Researcher: The target is the probable endolytic peptidoglycan transglycosylase RlpA from Sphingobacteriaceae: MKYFLLLSFCLVFTQVKAQRSGPSNDPDNIEKTVLATYYHRKFEGRRTSSGVKYRAKQLTAAHRTLPMGTLITVTNPDNGKSVIVKVNDRGPFSKKLAIDLSESAAKQIGIYHKGIASVNLNYTLE

The starting antibody Fv, numbered sequentially along each chain, is: VH: EVQLVESGGGLVQPGGSLRLSCAASGFTFSYGLMHWVRQAPGKGLEWVAGILTDRGNTYYADSVKGRFTISADTSKNTAYLQMNSLRAEDTAVYYCARELVFGRIYKFYWGQGTLVTVSS VL: DIQMTQSPSSLSASVGDRVTITCRASQDIYDDLAWYQQKPGKAPKLLISWANRLESGVPSRFSGSGSGTDFTLTISSLQPEDFATYYCQQYYSFTVTFGQGTKVEIK

Backbone model:
Amino acid sequence: MKYFLLLSFCLVFTQVKAQRSGPSNDPDNIEKTVLATYYHRKFEGRRTSSGVKYRAKQLTAAHRTLPMGTLITVTNPDNGKSVIVKVNDRGPFSKKLAIDLSESAAKQIGIYHKGIASVNLNYTLE
Amino acid sequence: EVQLVESGGGLVQPGGSLRLSCAASGFTFSYGLMHWVRQAPGKGLEWVAGILTDRGNTYYADSVKGRFTISADTSKNTAYLQMNSLRAEDTAVYYCARELVFGRIYKFYWGQGTLVTVSS
Amino acid sequence: DIQMTQSPSSLSASVGDRVTITCRASQDIYDDLAWYQQKPGKAPKLLISWANRLESGVPSRFSGSGSGTDFTLTISSLQPEDFATYYCQQYYSFTVTFGQGTKVEIK
Repeated sequence: MKYFLLLSFCLVFTQVKAQRSGPSNDPDNIEKTVLATYYHRKFEGRRTSSGVKYRAKQLTAAHRTLPMGTLITVTNPDNGKSVIVKVNDRGPFSKKLAIDLSESAAKQIGIYHKGIASVNLNYTLE
Repeated sequence: EVQLVESGGGLVQPGGSLRLSCAASGFTFSYGLMHWVRQAPGKGLEWVAGILTDRGNTYYADSVKGRFTISADTSKNTAYLQMNSLRAEDTAVYYCARELVFGRIYKFYWGQGTLVTVSS
Repeated sequence: DIQMTQSPSSLSASVGDRVTITCRASQDIYDDLAWYQQKPGKAPKLLISWANRLESGVPSRFSGSGSGTDFTLTISSLQPEDFATYYCQQYYSFTVTFGQGTKVEIK
């Protein structure tokens, strides 16, 4: 019962709960630096691998292997901005790229104009 | 480097069939879109068909719907165009193309083309 | 399908001339527009994407402008190697479409 509050409210509650900074020793807490990109607008309304439609305004991501519904904190190290995205799709299927963000997620962390950027991923496996 | 090599063109009679192949290298075939674009002698570029290689969705120009089928075999890094019920107006150089569109990145790679001639 | 209309269909120009080619989309395509150069017997070459972003290795005399439905390719000072046919292409849709082409000929 870990994420019933996570989708809309995780950004709001990060300060309120006195959330611990991610402990480096937690074996279930994964932190990685990867290359990210985001969906082109033509994919709006196309069904994702999870069956729901891609929506550019939603905070979602594609990942090759993480379970559908996994919440990932994505941080742009250049500006320190973060966003929480929900995995709802498979991909990208390029060895270089680890995650495709929704357009709104890319905008929130300031990688929209770059197109491809190095980001930090933080998530917990259940 | 991205390379696309078309093959399978030739002379065929009206009503006949032909299968074009596009061997791809220099990228992972299971990502992005593959297209066929044709150019009749002395004419402009005409998009024919496209496929999302990771999902299998296919798209066709009205002029070829029901007659042409695009497909891809990711294990062979190859896209195909099956052309049935060929007509004289299908005579063209057929280009295979690789479209990459993500983020603010756009790439469109072309093969060198293969000639299809439909004539009695 | 989205129709792309180029103008003019051909033009004659001299080395050093400024050349302008226009492209109109039948609906709003935002800035999802590319320009290609094609020489006889060759596959097209991508010059510009996102309406105004110059592809790597393309000379700076080429520029693009526009958004929505109206787009322009400009060659500021025509060079001998620029005599070719130019195409616009939209990629707002999965069914990409091309303009009918503009042939740039030596005067």

Modeller: Every structure and outcome here comes from computational prediction, and none is measured.

Researcher: Is the light-chain S93D mutant better than the starting design, worse, or a tie?

Modeller: A predicted tie, so we keep the starting design. Position 93, in CDR-L3, hydrogen-bonds to target K42 through its own backbone, which serine and aspartate can both do. Elsewhere, heavy-chain R104 gains contact with target G115, while light-chain D31 loses its salt bridge to target R41.

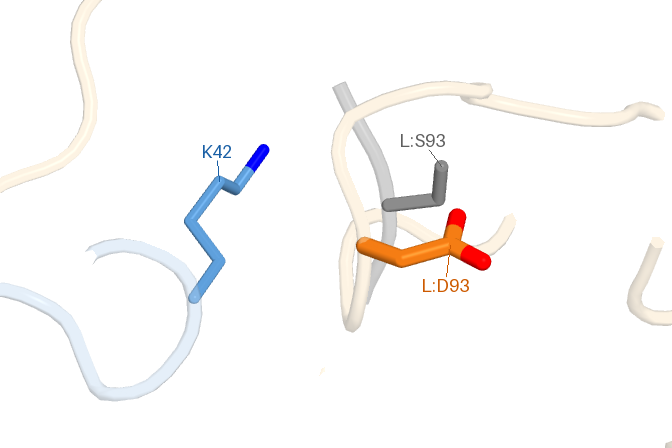
Light-chain S93D beside target K42, with the old side chain gray, the new one orange and target residues blue. Each close-up shows one of several predicted models, with close polar atoms joined by dashes; the text counts only contacts that most of the models share.

Researcher: Does heavy-chain Y31D impair binding?

Modeller: No, it improves predicted binding, and this becomes the best design so far. The tyrosine in CDR-H1 rests against target P92. Aspartate keeps that contact, adds packing on target F93, and hydrogen-bonds to the backbone of target F93 and S94. Heavy-chain T28 also settles against those two residues. A short carboxylate is a good acceptor for exposed backbone amides, which may be why it suits this loop.

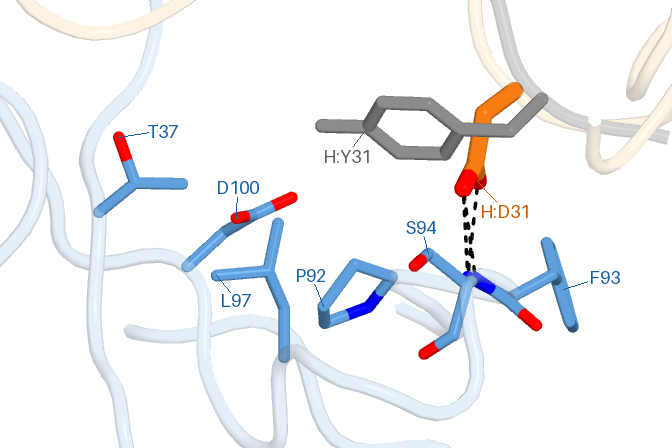
Heavy-chain Y31D with target residues including P92, F93 and S94.

Researcher: What's the likely effect of light-chain D32G?

Modeller: Likely a large loss in binding, so it is dropped. This CDR-L1 aspartate hydrogen-bonds to target H40 and forms a salt bridge with target R41. Glycine has no side chain for either job, and the mutant has no reliably predicted position on the target.

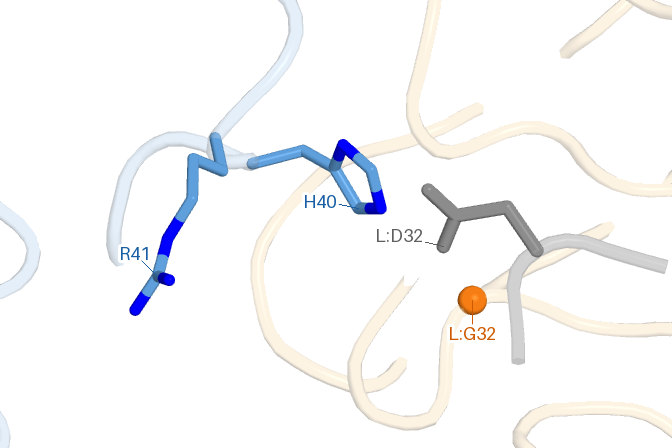
Light-chain D32G with target H40 and R41.

Researcher: Is light-chain Y91F a downgrade from the best design so far?

Modeller: No, it is predicted to be a lateral move, and we keep the tyrosine. This CDR-L3 residue bonds to target K42 through its backbone. Phenylalanine preserves that bond and packs against target H40, so the hydroxyl looks dispensable. Small shifts elsewhere, including new contact between heavy-chain R104 and target K114, bring no net benefit.

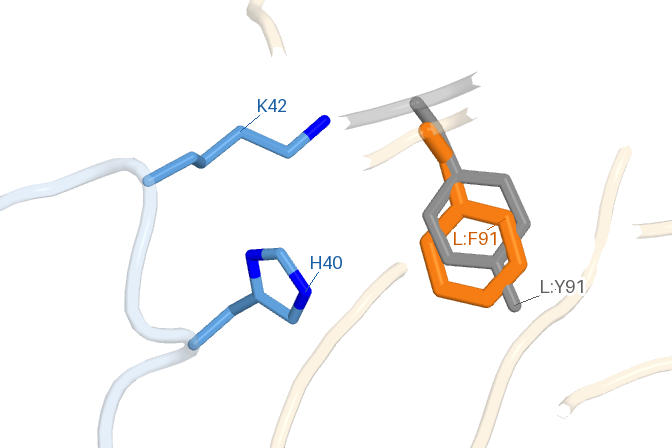
Light-chain Y91F with target H40 and K42.

Researcher: Does light-chain W50D weaken or strengthen the grip on the target?

Modeller: It greatly weakens the predicted grip and is discarded. The CDR-L2 tryptophan lies against target H40, and with aspartate the placement of the antibody becomes uncertain. An acid might seem attractive near histidine and arginine, but it probably cannot replace the broad packing surface of the indole ring.

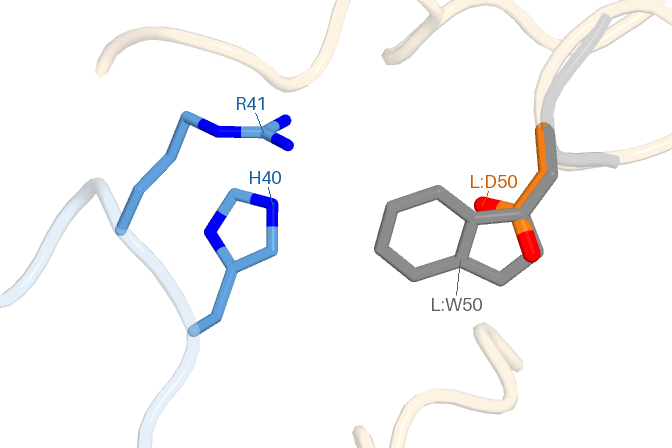
Light-chain W50D, laid onto the earlier design's pose, with target H40 and R41.

Researcher: What does heavy-chain I105V do to the interaction?

Modeller: Nothing notable: the modelled interaction holds, and isoleucine stays. Both branched side chains pack on target I116 from CDR-H3, so the extra carbon seems to matter little.

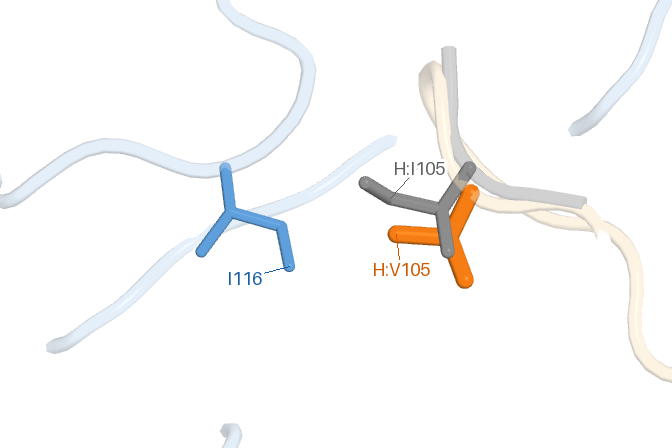
Heavy-chain I105V beside target I116.

Researcher: How would you tag light-chain D32T: better, worse or a tie?

Modeller: Far worse in the prediction, with no dependable pose, so aspartate stays. Threonine can hydrogen-bond, as the aspartate does with target H40, but it has no charge to pair with target R41. Polarity alone appears insufficient.

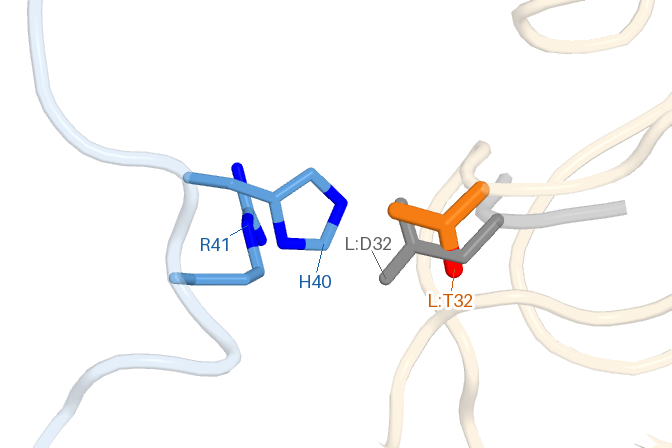
Light-chain D32T with target H40 and R41.

Researcher: Is binding impaired by light-chain D32A?

Modeller: Yes, predicted binding is severely impaired, and this mutant is dropped too. Again no trustworthy complex emerges. Alanine lacks glycine's unusual flexibility, so a floppy loop is unlikely to be the common cause. All three substitutions remove the carboxylate that engages target H40 and R41, which is the simplest explanation.

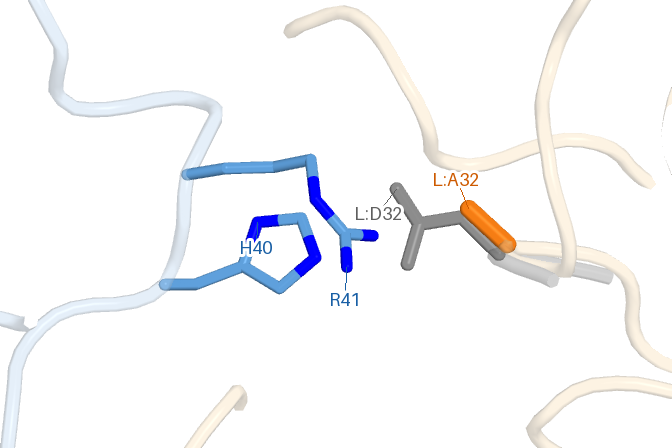
Light-chain D32A, laid onto the earlier design's pose, with target H40 and R41.

Researcher: What should we expect from light-chain Y91L?

Modeller: Likely a large loss in binding, so we keep tyrosine. The antibody is no longer placed with confidence. Leucine has the same backbone available for target K42, so that bond alone doesn't explain the result. Since phenylalanine is tolerated, I infer that a flat aromatic ring is needed, perhaps to fill the space near target H40 or to support the loop.

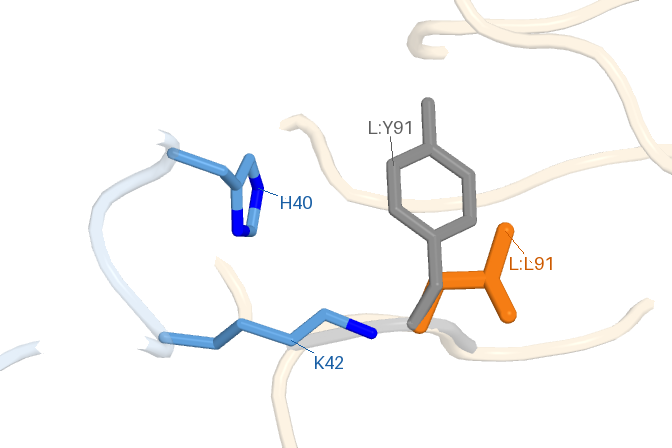
Light-chain Y91L, laid onto the earlier design's pose, with target H40 and K42.

Researcher: Should heavy-chain F102L count as a downgrade?

Modeller: No, it is a predicted upgrade and becomes the best design so far. Leucine packs on target T37, L97 and I116, just as phenylalanine does. The differences lie in its CDR-H3 neighbours. The backbone of heavy-chain G103 gains a hydrogen bond to target T37, heavy-chain R104 bonds backbone to backbone with target K114, and heavy-chain I105 shifts from target I116 to G115. The smaller side chain may let the loop sit closer while still covering the hydrophobic patch.

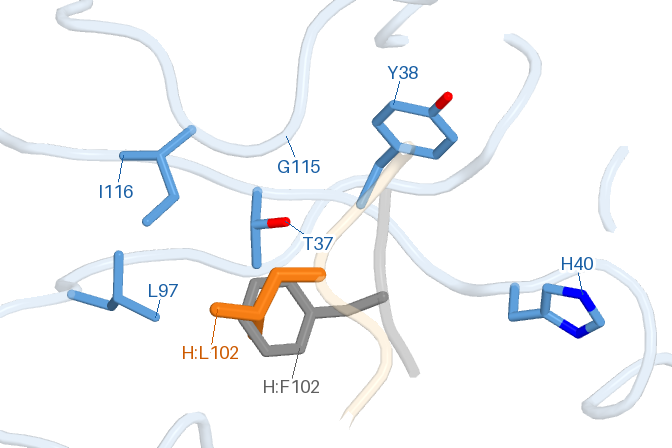
Heavy-chain F102L with target residues including T37, L97, G115 and I116.

Researcher: Together, do heavy-chain D31Y, L52S, L102F and I105Y strengthen or weaken the grip?

Modeller: They weaken it sharply in the prediction, and none is kept. On the heavy chain, Y31 still touches target F93 but lacks aspartate's hydrogen bonds to that loop. S52, in CDR-H2, gives up leucine's packing on target F43 and only grazes target R46. F102 covers the same patch as leucine, but the bond from G103 to target T37 disappears. Y105 packs on target I116 instead of G115. Two of these substitutions reverse earlier gains and plausibly contribute, but this mutant cannot apportion the loss.

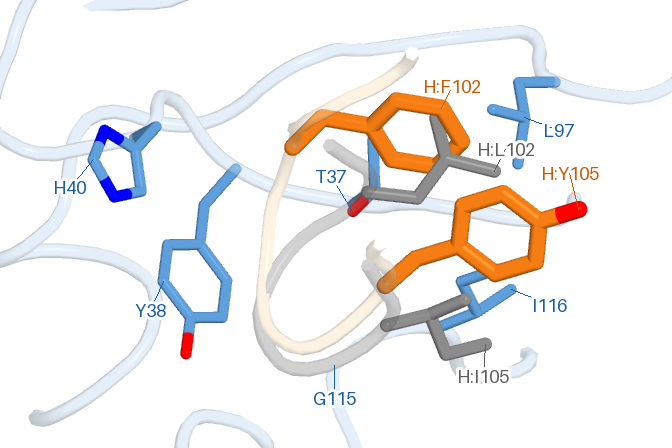
Heavy-chain L102F and I105Y with target residues including T37, L97, G115 and I116.

Researcher: What does light-chain S93D do to the interaction in the best design so far?

Modeller: It loosens the modelled interaction, so serine stays. Here the serine only brushes target K42, whereas aspartate makes a backbone hydrogen bond to it. Heavy-chain I105 regains target I116, and heavy-chain S30 loses contact with target F93. These contacts don't clearly explain the decline. The same substitution tied in the starting design, so its effect seems to depend on the surrounding sequence.

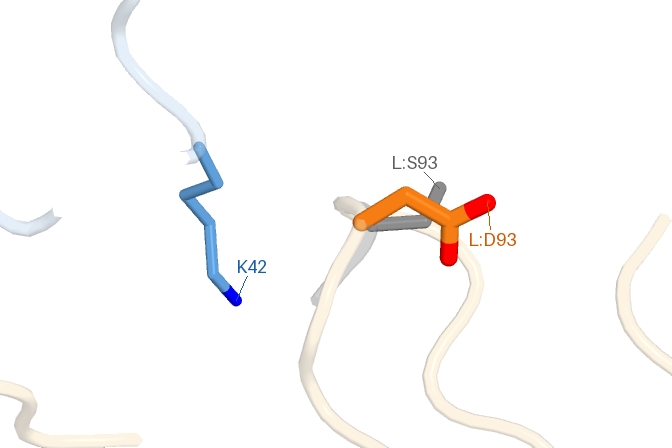
Light-chain S93D beside target K42.

Researcher: Better, worse or a tie for light-chain Y30K?

Modeller: A predicted tie, and it isn't carried forward. Tyrosine and lysine both pack against target R41 from CDR-L1. Lysine's long hydrocarbon stem may stand in for the ring, with its flexible tip keeping the two positive charges apart.

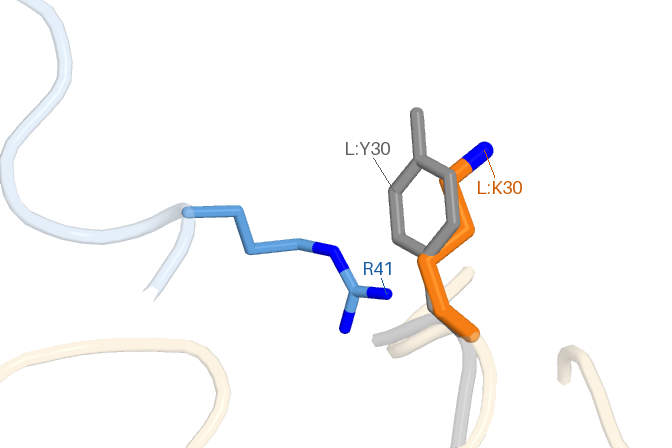
Light-chain Y30K beside target R41.

Researcher: Does heavy-chain D31F harm binding?

Modeller: Yes, predicted binding falls steeply, so aspartate stays. Phenylalanine packs on target F93 but cannot hydrogen-bond through its side chain to the backbone of target F93 and S94. Heavy-chain T28 picks up a bond to the target F93 backbone while losing target S94, and heavy-chain L102 loses target I116. Tyrosine also fares worse than aspartate here, suggesting that this loop rewards polar bonding more than aromatic bulk.

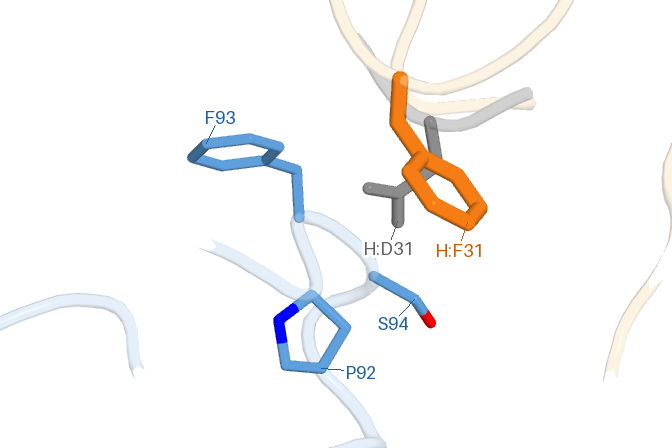
Heavy-chain D31F with target P92, F93 and S94.

Researcher: What's the likely effect of combining heavy-chain L33I, M34I and V101I with light-chain S93D?

Modeller: Likely a gain in binding, and all four are carried forward. In CDR-H3, heavy-chain I101 keeps valine's packing on target H40 and also reaches target K42. In CDR-H1, heavy-chain position 33 trades a glancing contact with target K42 for one with target F43, and position 34 has no consistent target contact before or after. Light-chain D93, like the serine, only skims target K42.

CDR-H2 changes too: heavy-chain D54 gains a salt bridge and N57 a hydrogen bond with target R46, while L52 leaves target F43. No single substitution can take the credit, and light-chain S93D never helps on its own.

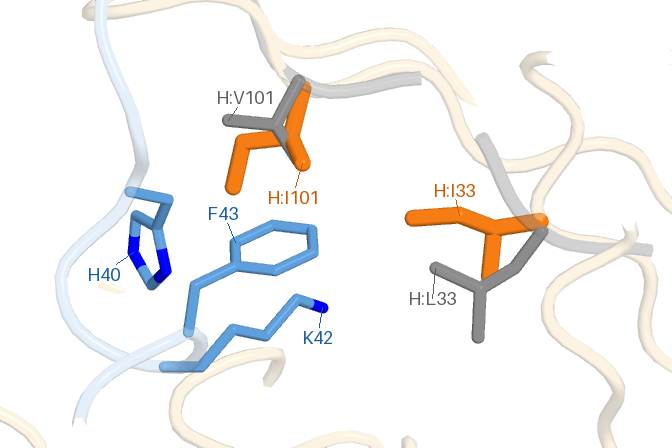
Heavy-chain V101I and L33I with target H40, K42 and F43.

Researcher: Which design is best overall?

Modeller: That last mutant, which is predicted to bind far better than the start and has a confidently modelled interface. It carries heavy-chain Y31D, L33I, M34I, V101I and F102L, plus light-chain S93D: VH: EVQLVESGGGLVQPGGSLRLSCAASGFTFSDGIIHWVRQAPGKGLEWVAGILTDRGNTYYADSVKGRFTISADTSKNTAYLQMNSLRAEDTAVYYCARELILGRIYKFYWGQGTLVTVSS VL: DIQMTQSPSSLSASVGDRVTITCRASQDIYDDLAWYQQKPGKAPKLLISWANRLESGVPSRFSGSGSGTDFTLTISSLQPEDFATYYCQQYYDFTVTFGQGTKVEIK

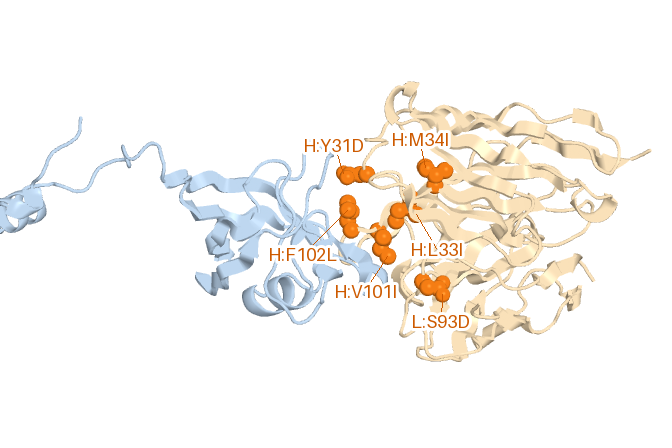
The whole final complex, with the target pale blue, the binder pale orange and side chains that differ from the start as orange spheres.

Researcher: What does this target want from a binder?

Modeller: The predictions favor acids and aromatic rings around target H40, R41 and K42: aspartate at light-chain 32, tryptophan at light-chain 50, and tyrosine or phenylalanine at light-chain 91. They also favor aspartate at heavy-chain 31 for the backbone of target F93 and S94, and leucine over phenylalanine at heavy-chain 102 for the patch of target T37, L97 and I116.

Salt bridges from heavy-chain E99, D54 and R55 to target K42, R46 and D89, respectively, support the modelled interface, though no mutant tests them. Light-chain 30 accepts lysine, and heavy-chain 105 accepts valine. The predictions argue against removing the carboxylate at light-chain 32, losing the ring at light-chain 50 or 91, or placing a bulky aromatic at heavy-chain 31.